Fitting a nanobody to a bacterial methyltransferase

A protein surface that mixes nonpolar side chains with charged groups and exposed backbone poses a problem of compensation: a binder must cover the nonpolar parts while replacing the water it strips from the polar ones. Here that surface was a stretch of helix and loop on the methylated-DNA--[protein]-cysteine S-methyltransferase of a Planctomycetota bacterium, and the binder was a 119-residue nanobody.

Target sequence: MDLDQFCLRHRLGPAKEVELARNRVQLSQLPEYLAGRRTVFDLPLDLTGTPFQRRCWQALLQIPFGETCTYAQLACALGMAPGAARAVGQANGANPVPVIVPCHRVVASVGLGGYAGGLDLKRRLLELEGVSPHTL

Starting binder: QVQLVESGGGLVQPGGSLRLSCAASGSFPSAFLVGWYRQAPGEQRESVASMLNKGYINYADSVKGRFTISRDNAKNTVALQMNSLKPEDTAVYYCHALKFGQGSGREYWGQGTQVTVSS

Predicted complex (target, then binder):
């Protein structure tokens, strides 16, 4: 998937025209990631959302490239019961900066779960990161 | 294979203190979450305290202000300082770690250490 198609699917502006000071990641770091040359994004993030959404997104940022956990495990990491997995999934779906905040790295106990950009894209992102669909 | 070993349990009077420690055989995994659970006879295991790798800490409401979780990366240990202990804190306490993986994260559990609060 090229950068322009990725930006369209995630409703990001054109890679060359997004706010350079705030979103320089889209002009350099994101192309490097999509080409398989970058595993970590280095930028300050100021994410707007409810306190719960922000807690979820901060926990997502701790999931390394090429690794995953389940929605129930993420809920437990936030101090919630495993039954809160649905609420965590909803917060993941509200993620304002997909990939940079890696909601694609959270999966169901069986299968991929959901993804706002569609499951084909989630699978391709995980495959880019070296996660085989067979281990899911 | 990583094994977690708890220590520091025992018998203590109400109002007393104990410090639990958990050591990993080999290096502590690159855990996303470390923490403590407890289980009293006939009850479900419940989370007591947990710590994310970057310092986000959660406590059960029943222990807030009395228990403190800490992590010593140099010694490869996680500790639970338990103050102002009550009879209802009597349980087996388990060390827990969650490491990212592919699919489900990997969970590691200790064998448990008994804490008994009784006069």
């Amino acid at each position: 998937m090229d950068l322009d198609q990725f930006c369209l699917r995630h409703r990001l502006g054109p890679a060359k025209e997004v706010e350079l000071a705030r979103n320089r990641v889209q002009l350099s770091q994101l192309p490097e990631y999509l080409a398989g040359r970058r595993t970590v994004f280095d930028l300050p993030l100021d994410l707007t959302g409810t306190p719960f959404q922000r807690r979820c997104w901060q926990a997502l940022l701790q999931i390394p490239f090429g690794e995953t956990c389940t929605y129930a495990q993420l809920a437990c990491a936030l101090g919630m019961a495993p039954g809160a997995a649905r609420a965590v999934g909803q917060a993941n779906g509200a993620n304002p900066v997909p990939v940079i905040v890696p909601c694609h790295r959270v999966v169901a106990s069986v299968g991929l779960g959901g993804y706002a950009g569609g499951l084909d894209l989630k699978r391709r992102l995980l495959e880019l990161e070296g996660v085989s669909p067979h281990t899911l | 294979q990583v094994q977690l070993v708890e220590s520091g349990g025992g018998l203590v009077q109400p109002g007393g203190s104990l410090r639990l420690s958990c050591a990993a055989s080999g290096s502590f995994p690159s855990a996303f979450l470390v923490g403590w659970y407890r289980q009293a006879p006939g009850e479900q295991r419940e989370s007591v305290a947990s710590m994310l790798n970057k310092g986000y800490i959660n406590y059960a409401d029943s222990v807030k202000g009395r228990f403190t979780i800490s992590r010593d990366n140099a010694k490869n240990t996680v500790a639970l300082q338990m103050n102002s202990l009550k009879p209802e804190d009597t349980a087996v306490y388990y060390c827990h770690a969650l490491k990212f993986g592919q699919g489900s994260g990997r969970e590691y559990w200790g064998q448990g250490t008994q804490v008994t609060v009784s006069s």

All structures and changes in binding were computed predictions, and none was checked by measurement. Numbering runs sequentially along each chain and follows no antibody scheme. Every swap was made in the binder, and each candidate was built on the running best and compared with it.

The first candidate combined Q102R and G103R in CDR3, and binding was predicted to suffer. Q102 had hydrogen-bonded to the target's T135 and G130 backbone, and the backbone of G103 to target T68. The new complex could not be modelled reliably, and neither arginine could be blamed alone.

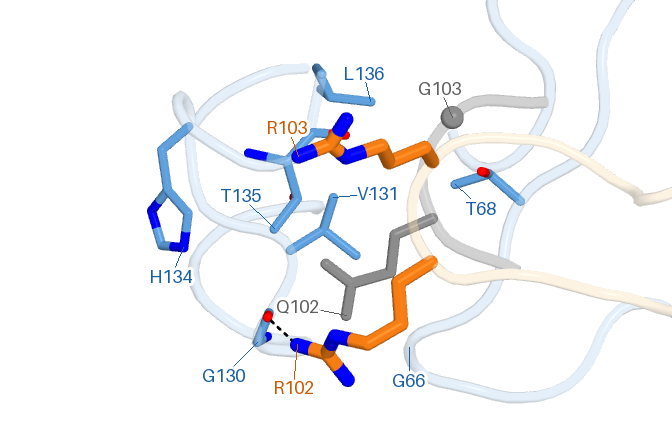
Q102R and G103R near target T68, G130 and T135, with old side chains in gray, new ones in orange and target residues in blue. Only one of the repeated predictions is pictured each time, with dashes for its possible hydrogen bonds; some don't hold up in repeat predictions, and the text doesn't count them.

L98W, also in CDR3, produced much looser predicted binding than the running best. Leucine had rested against target Q73. No trustworthy arrangement emerged for tryptophan, whose double ring may have been too large for the space.

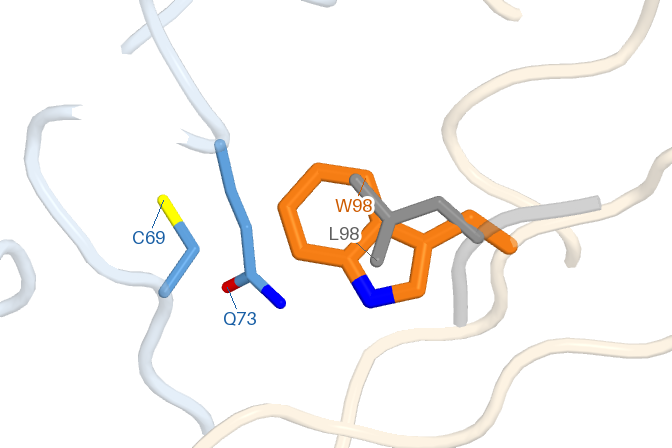
L98W beside target C69 and Q73.

The L33R variant, altered in CDR1, probably bound worse, according to the model. Arginine kept leucine's contact with target A77 and added a hydrogen bond to the target's C76 backbone, while binder F100 lost touch with target C69. The bond may not have repaid the cost of putting a charge against a nonpolar patch.

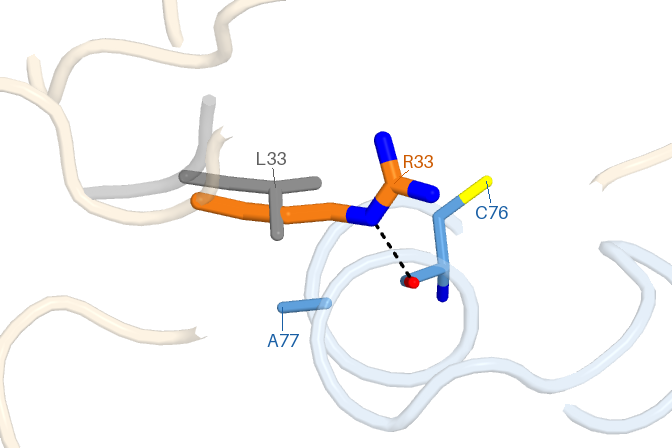
L33R beside target C76 and A77.

G103K was predicted to make the binder less potent. Lysine retained the backbone hydrogen bond to target T68 and reached target T135. The contacts did not explain the decline, though the loop may have needed glycine's freedom to bend.

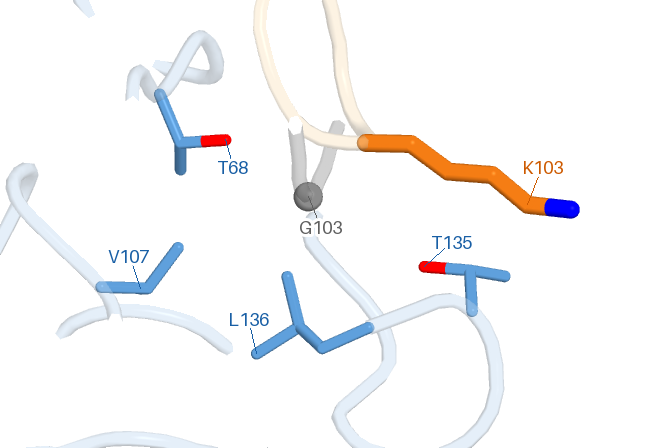
G103K near target T68 and T135.

On a quick computational pass, G103L seemed to hurt binding badly. Where glycine had bonded to target T68, leucine left the binder without a dependable placement, again suggesting that a side chain was unwelcome here.

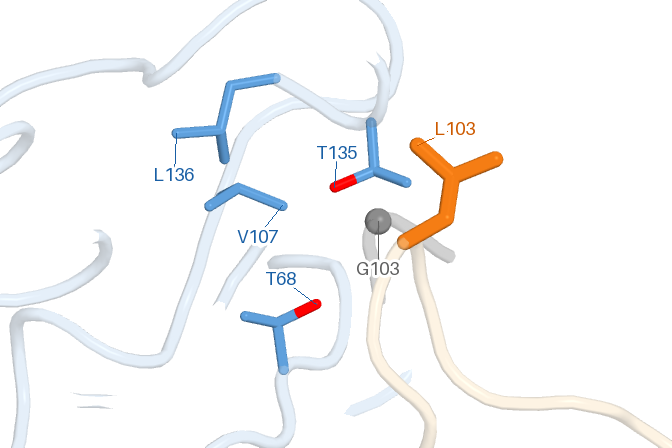
G103L near target T68, T135 and L136.

L33H gave looser predicted binding than the running best. Histidine still lay against target A77 and gained a hydrogen bond to its backbone, but neighboring binder F32 lost contact with target Q62 and A77. Both polar replacements had thus added a bond and fared worse, suggesting that leucine's nonpolar fit was worth more.

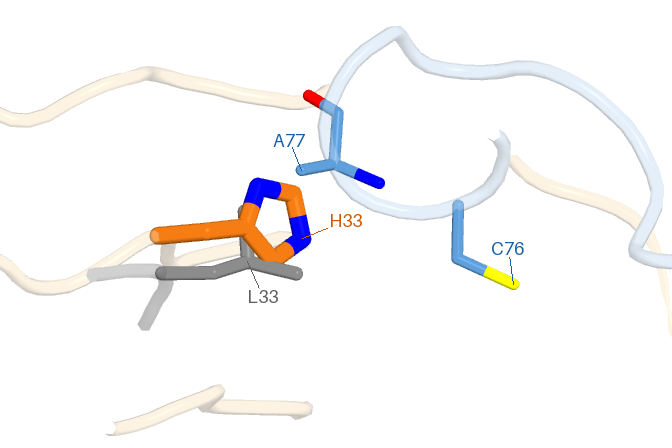
L33H beside target C76 and A77.

The Q102Y variant was expected to bind far worse. Glutamine's flexible side chain had touched target V131 and bonded to G130 and T135. With tyrosine the structure was too uncertain to show what became of those contacts.

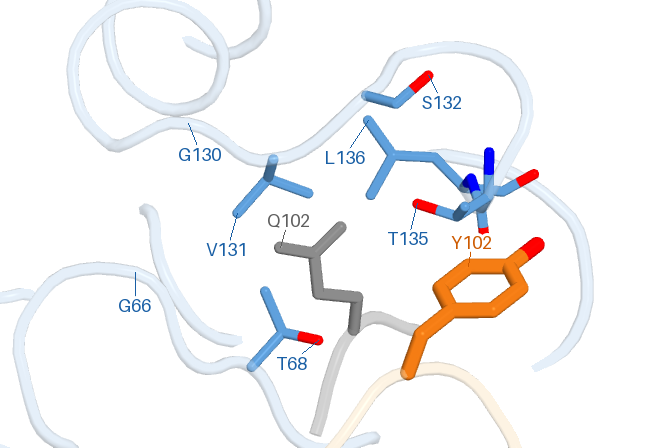
Q102Y near target G130, V131 and T135.

S104R, in CDR3, was predicted to render the binder more potent. Serine had only grazed target T70 and Q73, whereas arginine hydrogen-bonded to the target's T135 backbone and, through its own backbone, to target E67. The backbones of binder G101 and Q102 also engaged E67, giving up bonds to T68 and G130 in the case of G101's backbone and Q102's side chain, respectively. The gain probably came from this resettling of the loop, and S104R entered the running best.

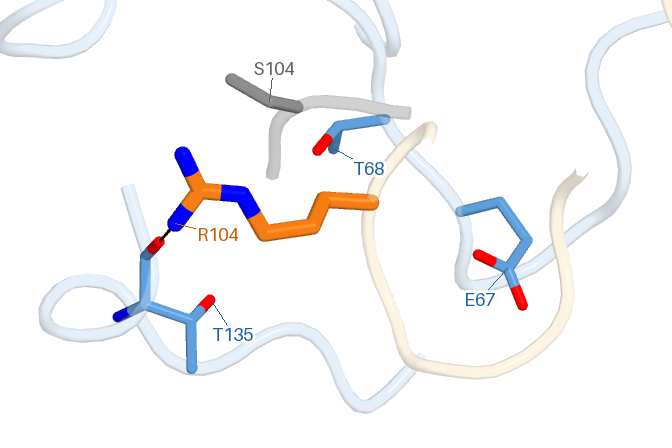
S104R near target E67, T68 and T135, with the old binder laid onto the new pose.

A computed look at L98Y suggested that it hurt binding severely. Tyrosine kept leucine's contact with target Q73, reached C69, and hydrogen-bonded to Q73 and the T68 backbone. However, binder F100 lost target C69, and binder R104 and G105 lost backbone bonds to target E67 and T68. As may have happened with tryptophan, a large ring seemed to crowd the rest of CDR3.

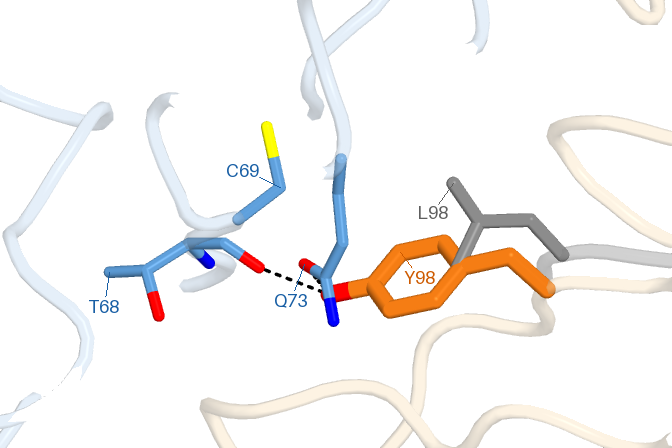
L98Y beside target T68, C69 and Q73.

G103L, now alongside R104, produced far looser predicted binding than the running best. Glycine's backbone had bonded to both target E67 and T68. Leucine kept a bond to T68 and touched target L136, but binder residues 101 through 104 all lost their backbone bonds to E67, apparently undoing the loop's new arrangement.

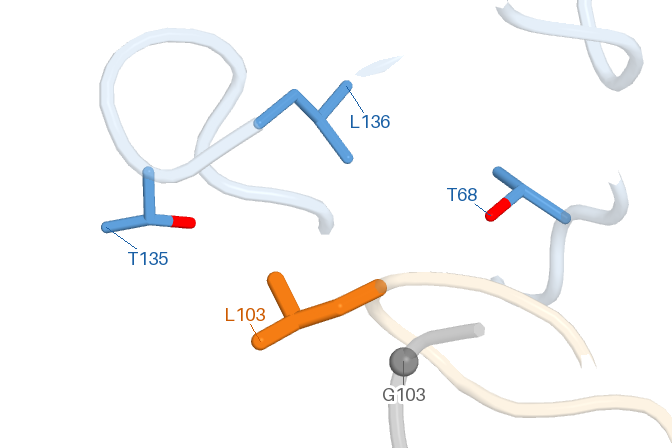
G103L near target T68, T135 and L136, with the old binder laid onto the new pose.

The variant carrying F32Y in CDR1 and G101T in CDR3 probably bound better, by prediction. Tyrosine preserved phenylalanine's contacts with target Q62 and A77, added I63, and hydrogen-bonded to the target's A59 backbone, a natural use for its hydroxyl. Threonine lost glycine's backbone bond to target E67 and merely brushed that residue. Tyrosine offered the easier explanation, but neither swap was tested alone, and both were carried forward.

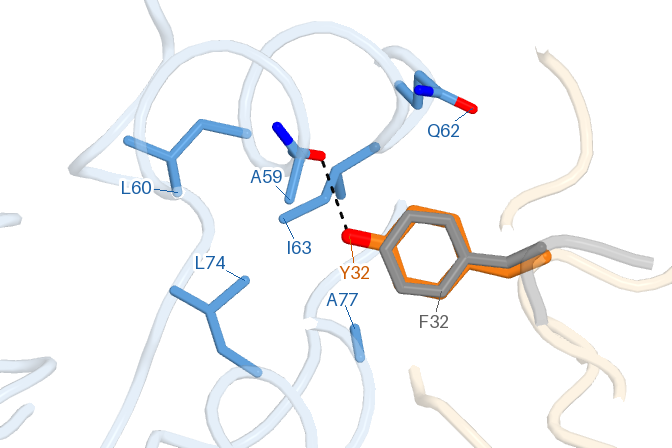
F32Y among target A59, Q62, I63 and A77.

F100M, in CDR3, was predicted to lower the binder's potency. Methionine kept phenylalanine's contacts with target I63, P64, E67 and C69 but not T68, and binder G103 lost backbone bonds to E67 and T68. A flat, rigid ring probably braced this region better than a flexible chain.

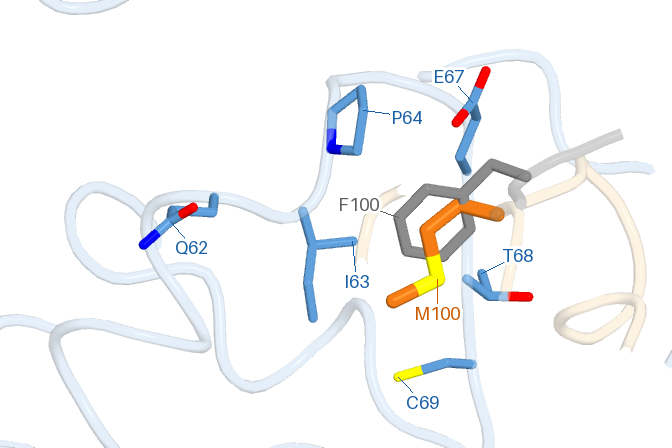
F100M against target I63, P64, E67, T68 and C69.

N58D in CDR2, together with R104L, seemed in the calculation to hurt binding greatly. Aspartate turned asparagine's hydrogen bond with target R55 into a salt bridge. Leucine settled against target T135, which arginine by then only skimmed, and binder F100 lost target C69. The salt bridge did not rescue the pair, and the damage could not be assigned to either swap.

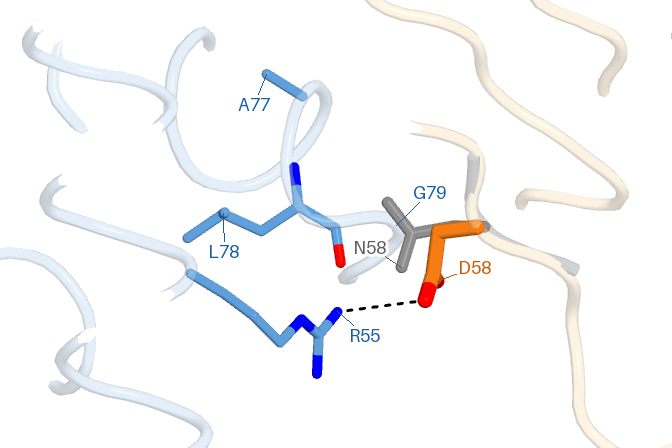
N58D near target R55 and G79.

R106P, in CDR3, produced much looser predicted binding than the running best. Arginine had scarcely reached target Q73, yet with proline no credible complex was found. Proline restricts the backbone and lacks an amide hydrogen, so it may have distorted the loop.

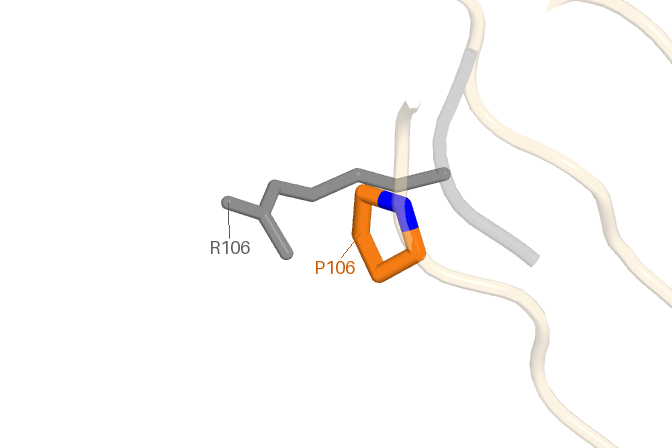
R106P, with no target residue close enough to be drawn.

The S50Y variant, altered in CDR2, was expected to bind far worse. Serine had sat just within reach of target C76 and G79. Tyrosine pressed against target A77, L78 and G79 and bonded to the L78 backbone, while binder N58 lost G79. The added contacts did not account for the decline, though the ring may have been too bulky for the gap.

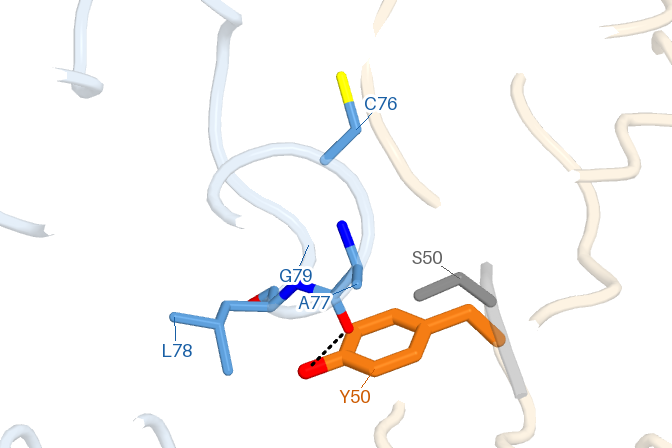
S50Y beside target C76, A77, L78 and G79.

K54D, in CDR2, was predicted to make the binder more potent. Lysine had lain against target Q62, with a backbone hydrogen bond to it. Aspartate gave up that bond but kept the contact and formed a salt bridge with target R55, while binder N53 also reached Q62. Reversing the charge near an arginine plausibly turned repulsion into attraction, and K54D joined the running best.

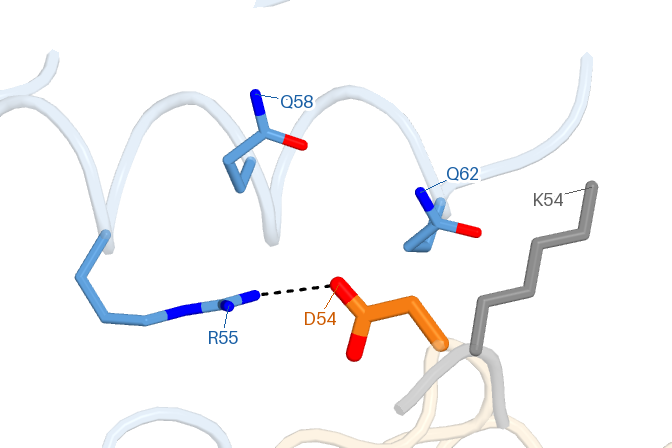
K54D near target R55, Q58 and Q62.

A quick calculation on E107R, in CDR3, indicated a large loss of binding. Glutamate had hydrogen-bonded to target Q73, whereas arginine only grazed target C76. Binder Y32, L33 and G103 also lost contacts, suggesting that glutamate had helped to hold the wider interface in register.

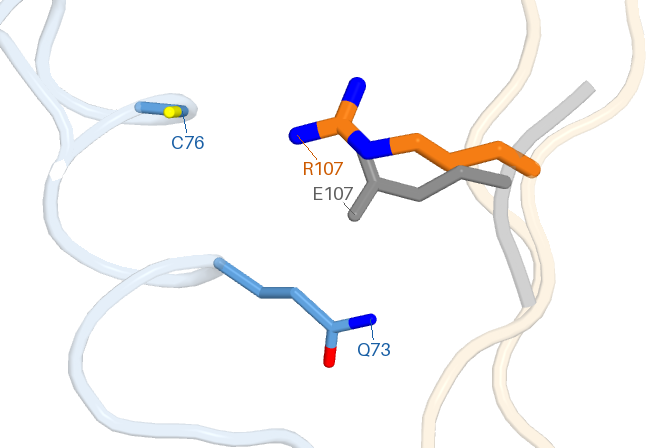
E107R near target Q73 and C76.

G103I gave looser predicted binding than the running best. Isoleucine touched target T135 but lost glycine's backbone bonds to target E67 and T68. Like the other replacements here, it probably restricted a backbone that needed to turn freely.

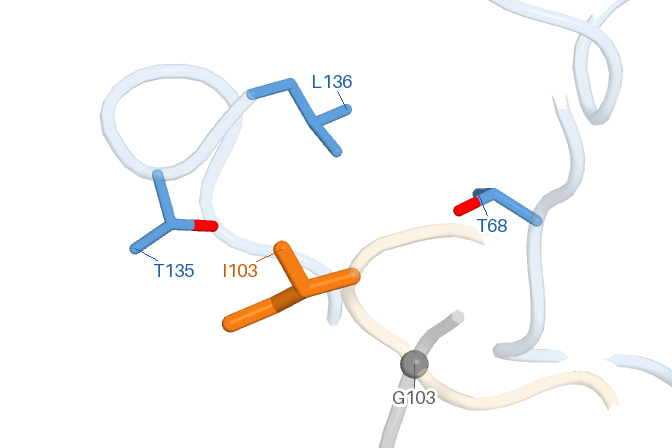
G103I near target T68, T135 and L136, with the old binder laid onto the new pose.

The best design overall therefore carried F32Y, K54D, G101T and S104R. It was predicted to bind far better than the starting nanobody, and its interface was modelled with confidence.

Final binder: QVQLVESGGGLVQPGGSLRLSCAASGSFPSAYLVGWYRQAPGEQRESVASMLNDGYINYADSVKGRFTISRDNAKNTVALQMNSLKPEDTAVYYCHALKFTQGRGREYWGQGTQVTVSS

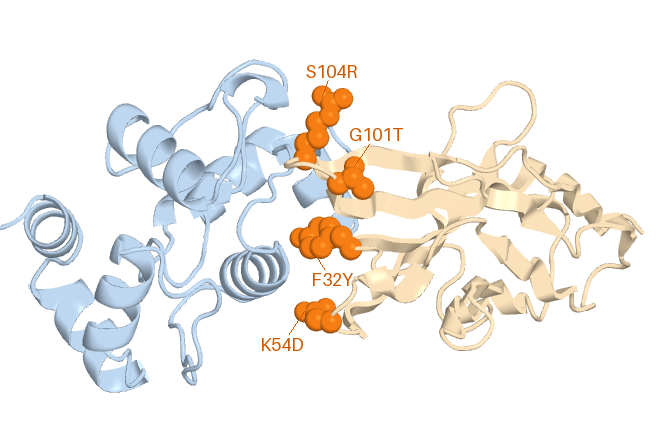
The final complex, with the target in pale blue, the binder in pale orange and side chains that differ from the start as orange spheres.

Along the target's helices, the predictions favored an acidic residue at binder position 54 to pair with target R55, and nonpolar leucine at 33 against target C76 and A77. They favored tyrosine at 32, reaching the target's A59 backbone, although only in company with T101. Target Q73 was best met by leucine at 98 and a hydrogen-bonding glutamate at 107.

Along the target's loop from I63 to C69, they favored the aromatic ring of binder F100, glycine at 103 and arginine at 104, with the CDR3 backbone bonded to target E67 and T68. They disfavored large rings at binder positions 50, 98 and 102, polar replacements at 33, proline at 106, arginine at 107 and every side chain tried at 103. In these models, a new hydrogen bond was seldom worth having if it disturbed the contacts around it.